Student: The target is a HicB family antitoxin from a type II toxin-antitoxin system in Selenomonadaceae, possibly just one domain of it: MAGQHRHQLAVLITSRDRWQLSHPFEKSPHEYSKRYRSQISYASCFPALISWNEEDKTYYVTVPDLENCFTDGATLPEALENATDVLNLMLWSAEHEGEVIPKASSMDAVAKEKADDIITLVVADTEAYQEVMDRENNPIKYVRKKAGLNIKNLAELLGAPYRTVQDWNAGRRMPPKWVQRLIVEKIESAS

The starting design is a 63-residue minibinder: MKSEEEKLESSIKSLAKRLQKLKSSFSSSPDFDFGGFSFRDYNVLARSLSAAQRQLPRRRRRR

Folding the sequences together gives this model.
Amino acid sequence: MAGQHRHQLAVLITSRDRWQLSHPFEKSPHEYSKRYRSQISYASCFPALISWNEEDKTYYVTVPDLENCFTDGATLPEALENATDVLNLMLWSAEHEGEVIPKASSMDAVAKEKADDIITLVVADTEAYQEVMDRENNPIKYVRKKAGLNIKNLAELLGAPYRTVQDWNAGRRMPPKWVQRLIVEKIESAS
Amino acid sequence: MKSEEEKLESSIKSLAKRLQKLKSSFSSSPDFDFGGFSFRDYNVLARSLSAAQRQLPRRRRRR
């Protein structure tokens, strides 16, 4: 049962060849949802207000529906990229802390503060964000799980003590990053 | 009483608290590069905090 409700589909399809086709193909959702449903959810799509500040020489970005969702960027592409990052983090954090994620407003509900302000949709994908964090936080655990190895299998593969691998999997007593990279390469070559 | 300034001040406090929480997480794994574990989250929050802090004096000046 879904504890967090998603309730406003983003019109944005992730950047792939099929995204380029979506503009001439505004087809029924059922055809595209079979291929893209995990990439498009209305809970992951929020309007953002982007405003150039001449004094600071930056584009400030605010996502009004989320209390702490601010960022900026020196260029518009950078500001949008930073907006995606902060949106992902705030949504991911709310999901993990059991906080209620507010309903996304429509773009029409966001008021410009200046005439040249930009209102756009920012798309987040907390599953992809979680994937990146899992890989960065504990690469050994991440690739072990992807390879379908339990801790015993991995210990045997590496010729390492079971308790050592158990500690690594828990994020304890981690080896240096270069050793982690070698271990990852070993796991990936054996799968 | 929830002026734009008061909202921004509250957000600055909340963002700073989240940054402290992340720094505490880094302490539990002292053998690894601080930036390699939660560097993405730290940088995202730090930028958000900086952006909020830069806007606070401006809102005070608009009066």

Where do they meet?

Tutor: The binder's second helix runs across target helices bearing Leu89, Tyr129 and Glu136, and strands bearing Tyr60, Phe70 and Asp72. Its first helix lies by the target's Asn68 loop. Every structure and outcome here is computed, and no affinity is measured.

Student: The first candidate changes leucine 45 to phenylalanine, alanine 51 to lysine and arginine 54 to methionine. Leu45 rests on target Leu89, and Ala51 on target Tyr60, Thr71 and Asp72. Arg54 lies against that tyrosine, hydrogen-bonds to it and forms a salt bridge with that aspartate. How would the interaction change?

Tutor: It is predicted to weaken greatly, with no reliable placement of the binder. Crowding and the lost charge are both plausible causes.

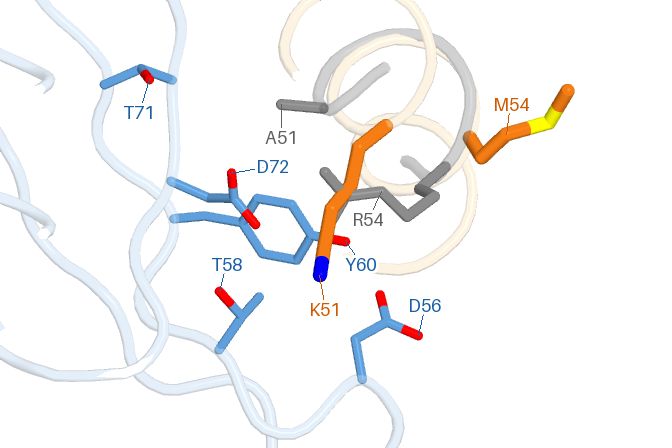
Arginine 54 to methionine and alanine 51 to lysine near Tyr60, Thr71 and Asp72, with old side chains gray, new ones orange and target residues blue. Here and below, any dashes link polar atoms that lie close in one sampled model; a bond that most other predictions lack is treated as absent in the text.

Student: Next come serine 29 to alanine, arginine 54 to tyrosine and arginine 61 to glutamate. On the target, Ser29 grazes Gly171, Arg54 holds Tyr60 and Asp72, and Arg61 pairs with Glu55. Does this bind more tightly?

Tutor: No, far less tightly in the prediction, and its position is uncertain. Removing positive charge beside acidic target residues may be responsible.

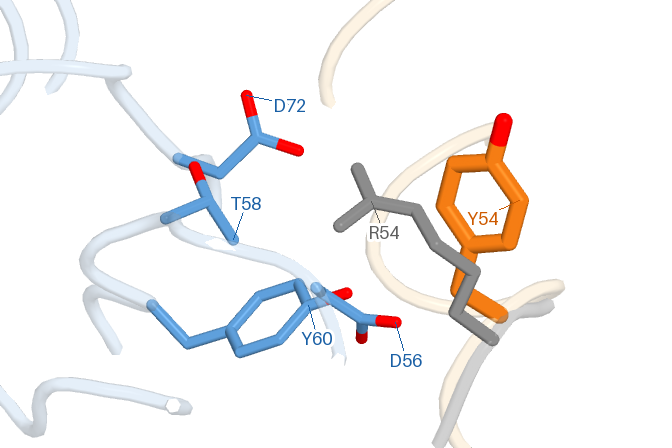
Arginine 54 to tyrosine, with target Asp56, Thr58, Tyr60 and Asp72.

Student: Take alanine 51 to glutamate alone, where the methyl group nestles against target Tyr60, Thr71 and Asp72. Does binding drop?

Tutor: Yes, predicted binding drops sharply, and no convincing complex emerges. The space probably suits a small side chain, and glutamate also brings negative charge toward Asp72.

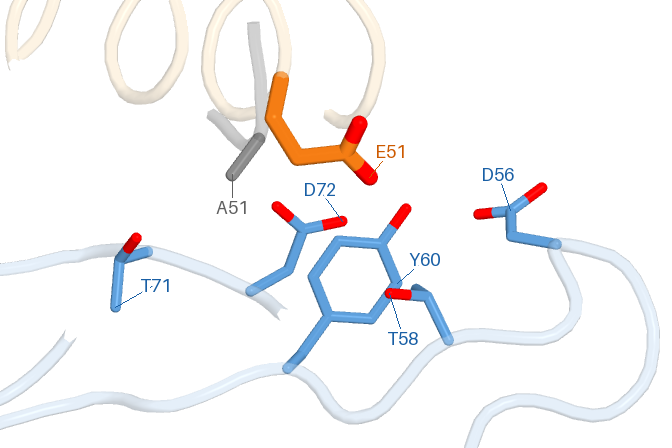
Alanine 51 to glutamate, with target Tyr60, Thr71 and Asp72.

Student: What about phenylalanine 32 to serine? This loop residue has no lasting contact with the target. Is the variant tighter or looser?

Tutor: Tighter, by prediction, so it becomes the best design so far. Ser32 only brushes target Ala170, Gly171 and Arg172, which hardly explains the gain. A small polar residue may let the loop settle differently.

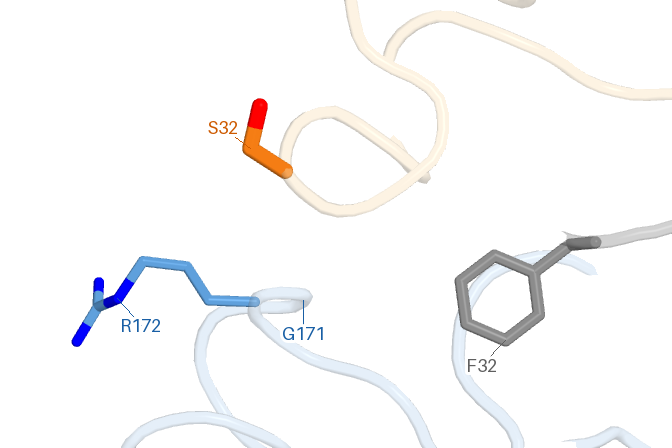
Phenylalanine 32 to serine, with target Gly171 and Arg172.

Student: To that design, add phenylalanine 34 to leucine, alanine 52 to valine and arginine 54 to tyrosine. Phe34 leans on target Met174, Ala52 skims target Phe70, and Arg54 has its usual partners. What would happen?

Tutor: The modelled interaction becomes much weaker and loses its defined arrangement. Tyrosine cannot replace the salt bridge to Asp72, though the other mutations may contribute.

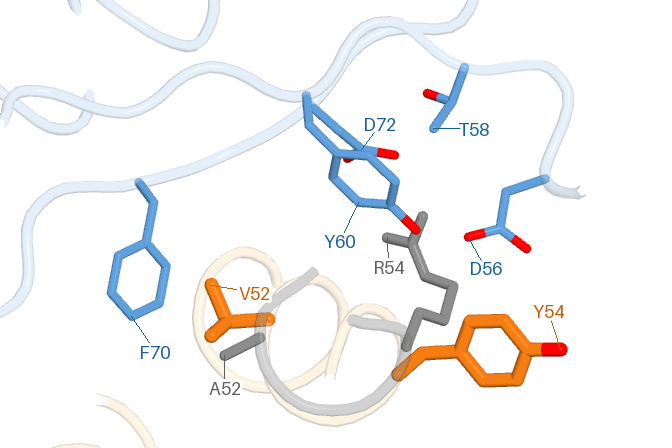
Arginine 54 to tyrosine and alanine 52 to valine, with target Tyr60, Phe70 and Asp72.

Student: Now phenylalanine 37 to leucine, serine 38 to valine and arginine 61 to lysine. Phe37 and Ser38 just reach target Asn137, the serine also grazes target Met133, and Arg61 has no steady partner in this design. Is binding any tighter?

Tutor: No, it is predicted to be about as tight, and the best design so far stays. Val38 brushes Asn137, while Leu37 and Lys61 hold nothing consistently. Apparently little is lost or gained.

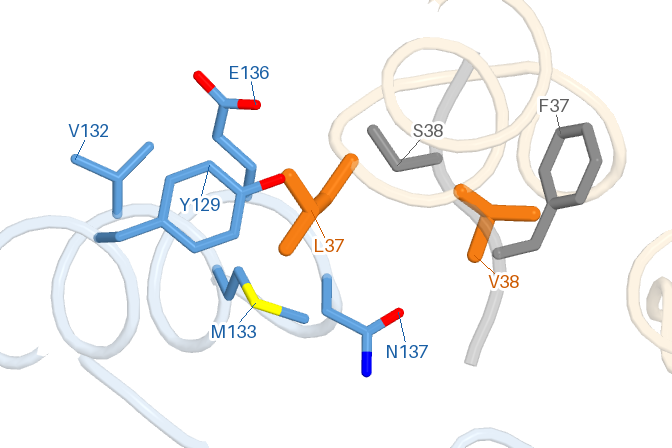
Phenylalanine 37 to leucine and serine 38 to valine, with target Met133, Glu136 and Asn137.

Student: Consider leucine 15 to alanine, aspartate 31 to serine and arginine 40 to serine. On the target, Leu15 meets Asn68, Asp31 skirts Gly171 through Met174, and Arg40 lies on Tyr129 while pairing with Glu136. Does binding fall?

Tutor: Yes, steeply in the prediction, leaving the docking unresolved. Shorter side chains presumably give up packing and a salt bridge, but no one mutation can be blamed.

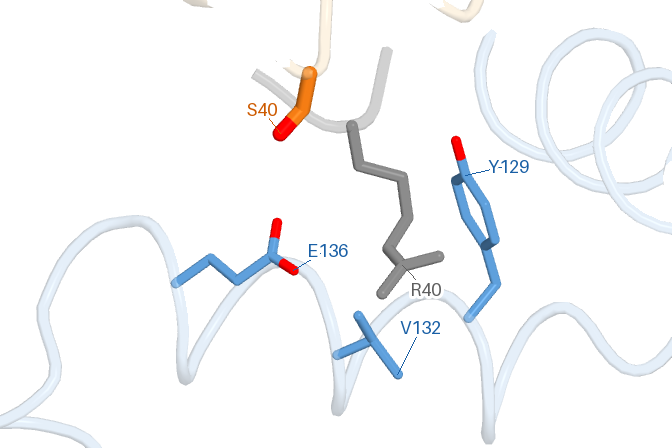
Arginine 40 to serine, with target Tyr129, Val132 and Glu136.

Student: The next has phenylalanine 34 to glutamine, aspartate 41 to leucine and serine 48 to tryptophan. On the target, Phe34 touches Met174, Asp41 touches Leu89 and hydrogen-bonds to Tyr129, and Ser48 hydrogen-bonds to the Phe70 backbone. Tighter or looser?

Tutor: Much looser, as computed, without a trustworthy bound structure. Leucine's side chain cannot hydrogen-bond, and tryptophan may be too large to sit so near the target backbone.

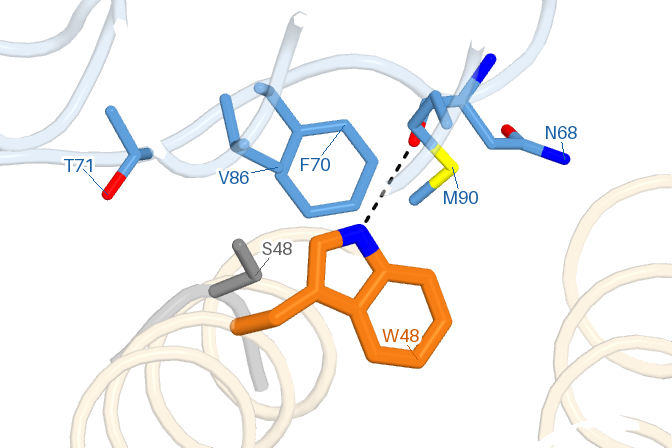
Serine 48 to tryptophan, with target Asn68, Phe70, Thr71, Val86 and Met90.

Student: How would leucine 45 to methionine alone affect things, given that the leucine sits on target Leu89?

Tutor: It is expected to weaken the interaction. Met45 still meets Leu89. Binder Phe37 gains packing on target Leu89 and Trp92, and binder Arg58 on target Glu55, but binder Arg40 leaves target Tyr129. Leucine's branched, less flexible shape may simply fit better.

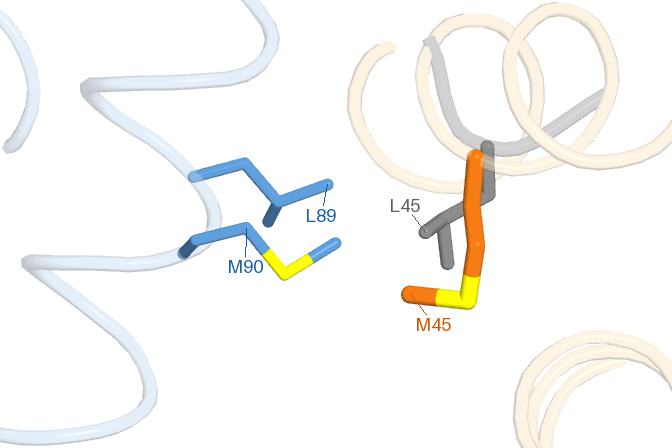
Leucine 45 to methionine, with target Leu89 and Met90.

Student: Try arginine 40 to lysine, alanine 51 to lysine and arginine 54 to leucine. Arg40 engages target Tyr129 and Glu136, while the other two share target Tyr60 and Asp72. Does this beat the best design so far?

Tutor: No, predicted binding is far weaker, with no clear seat for the binder. Lys40 keeps its charge, so bulk at 51 and lost charge at 54 are likelier suspects.

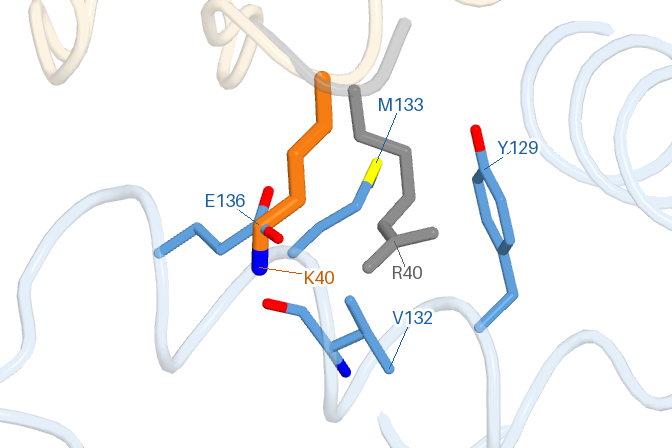
Arginine 40 to lysine, with target Tyr129, Val132, Met133 and Glu136.

Student: Arg18, in the first helix, now makes only glancing contact with target Met90 and Ser93. With arginine 18 to isoleucine, does binding drop?

Tutor: Yes, the predicted drop is large, and the placement becomes unreliable. Such light contacts don't explain it. The arginine does hydrogen-bond to Ser93 in the starting design, so its polar reach may matter.

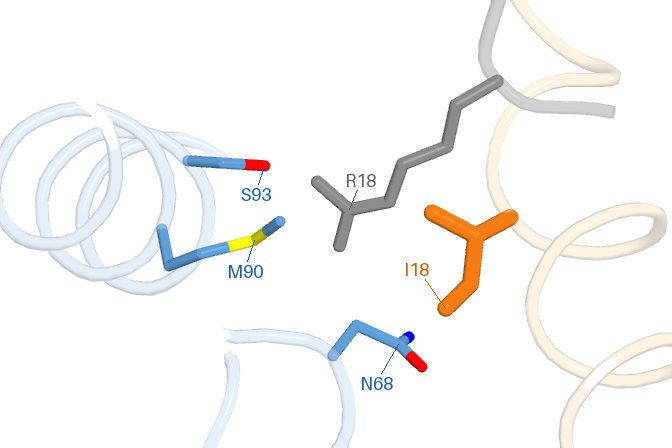
Arginine 18 to isoleucine, with target Asn68, Met90 and Ser93.

Student: Next are leucine 8 to valine, glutamine 55 to asparagine and arginine 61 to methionine. Leu8 rests on target Phe70, Gln55 on target Tyr60, and Arg61 is free. Tighter or looser?

Tutor: Looser in the model, and the binder shifts. Asn55 keeps Tyr60 and Met61 stays free, but Val8 loses Phe70, perhaps being too short. Binder Arg18 and Lys21 gain salt bridges to target Glu99 and Glu97, while binder Ser11 loses its hydrogen bond to target Asn68 and Arg40 slips off Tyr129.

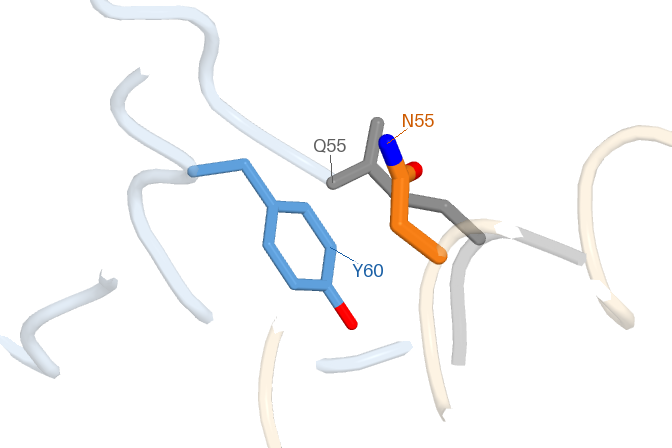
Glutamine 55 to asparagine, with target Tyr60.

Student: What would leucine 8 to phenylalanine, arginine 18 to glutamate and arginine 54 to tyrosine do? On the target, the originals lie by Phe70, by Met90 and Ser93, and by Tyr60 and Asp72, respectively.

Tutor: They are predicted to weaken binding severely, giving no dependable complex. Losing both arginines may be poorly suited to this acidic surface, though Phe8 could also play a part.

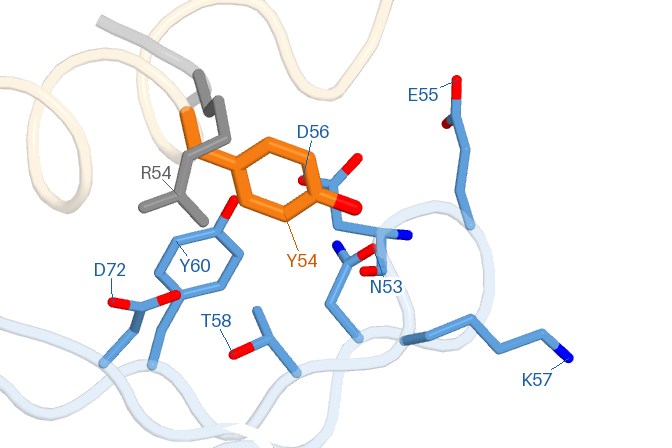
Arginine 54 to tyrosine, with target Glu55, Asp56, Tyr60 and Asp72.

Student: Now lysine 7 to arginine, serine 14 to asparagine and proline 57 to glutamate. Only Ser14 has a steady contact, a hydrogen bond to target Asn68. Does this variant bind more tightly?

Tutor: Yes, more tightly by prediction, making it the best design so far. Arg7 brushes target Thr62, Pro64, Leu66 and Phe70. Asn14 keeps the hydrogen bond and adds packing on Asn68. Glu57 has no partner, but removing proline may steady the helix, and neighbouring Arg58 now lies against target Glu55. The credit can't be divided.

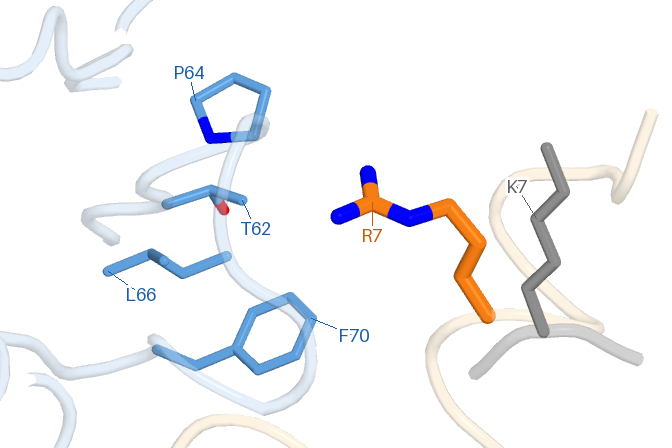
Lysine 7 to arginine, with target Thr62, Pro64, Leu66 and Phe70.

Student: From there, take arginine 54 to glutamine alone. The arginine has packing and a hydrogen bond with target Tyr60, plus the Asp72 salt bridge. Does binding decline?

Tutor: Yes, predicted binding declines. Gln54 preserves both interactions with Tyr60 but lacks the salt bridge. That suggests the charge matters, which fits the other replacements here, all uncharged.

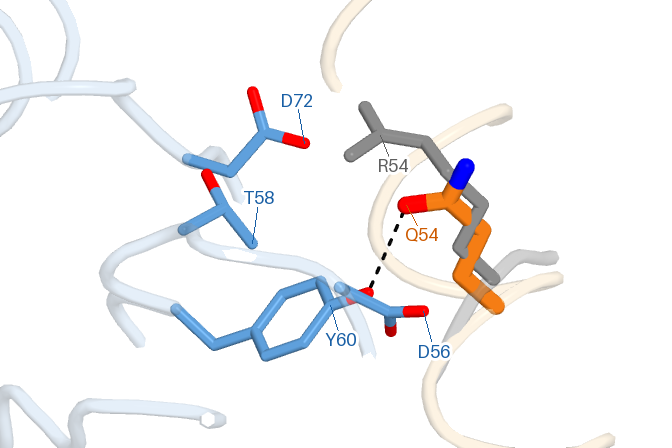
Arginine 54 to glutamine, with target Asp56, Thr58, Tyr60 and Asp72.

Student: Then valine 44 to glutamate, leucine 45 to tryptophan and alanine 51 to glycine. On the target, Val44 covers Asp85, Val86 and Leu89, Leu45 shares Leu89, and Ala51 meets Tyr60, Thr71 and Asp72. Tighter or looser?

Tutor: Far looser, as modelled, with no settled binding position. Glutamate may be buried beside Asp85, tryptophan may crowd Leu89, and glycine may loosen the helix.

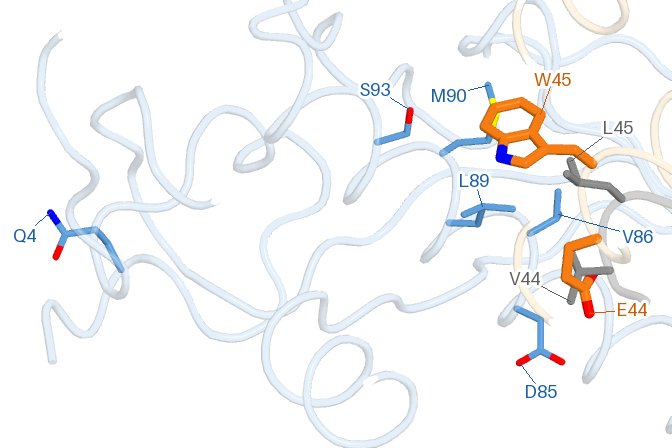
Valine 44 to glutamate and leucine 45 to tryptophan, with target Asp85, Val86, Leu89 and Met90.

Student: How would glutamate 4 to methionine, phenylalanine 37 to tyrosine and valine 44 to isoleucine change the interaction? Glu4 sits near the like-charged target Glu113, Phe37 has no stable contact, and Val44 covers target Asp85, Val86 and Leu89.

Tutor: They are predicted to strengthen it, so all are kept. Met4 grazes target Thr62, Phe70 and Glu113 without the repulsion. Tyr37 lies on target Leu89 and Trp92 and hydrogen-bonds to Ser93 and Glu97. Ile44 keeps valine's partners and reaches target Tyr129. Any of these could help, although binder Arg40 loses a salt bridge to target Asp85.

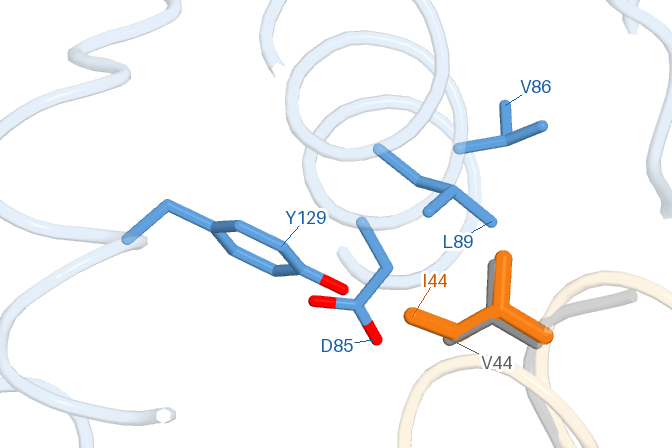
Valine 44 to isoleucine, with target Asp85, Val86, Leu89 and Tyr129.

Student: Which design is best overall?

Tutor: That last one, with a confident interface and far better predicted binding than the start. It carries Met4, Arg7, Asn14, Ser32, Tyr37, Ile44 and Glu57: MKSMEERLESSIKNLAKRLQKLKSSFSSSPDSDFGGYSFRDYNILARSLSAAQRQLERRRRRR

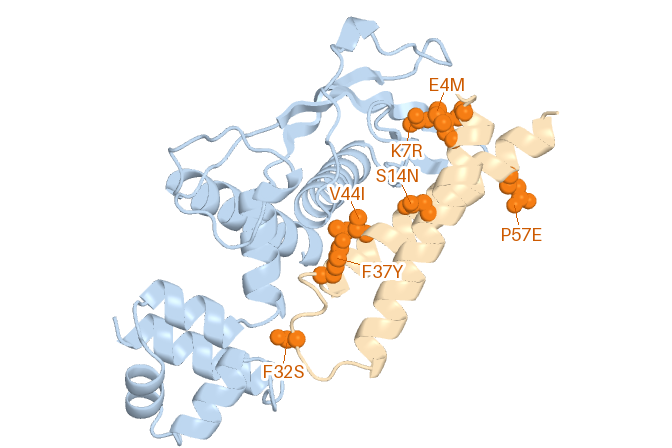
The final complex, with the target pale blue, the binder pale orange and side chains that differ from the start as orange spheres.

Student: So what does this target want from a binder?

Tutor: The predictions favor a nonpolar core with polar and positive residues around it. Binder Ile44, Leu45 and Tyr37 cover target Leu89, and Leu8 meets target Phe70. Small Ala51 and Ser48 let the second helix approach the target's strands closely. Binder Ser11 and Asn14 hydrogen-bond to target Asn68, Asp41 to Tyr129, and Arg18 to Ser93. Binder Arg47 and Arg54 pair with target Asp72, Arg40 with Glu136, and Arg58 with Glu55 and Asp56.

Single mutations argue against glutamate at 51, methionine at 45, isoleucine at 18, losing the charge at 54 and keeping phenylalanine at 32. Less certainly, since the evidence comes from combinations, the predictions disfavor bulky residues at 45, 48 and 51, shortening Leu8 or Arg40, and placing acids beside the target's own.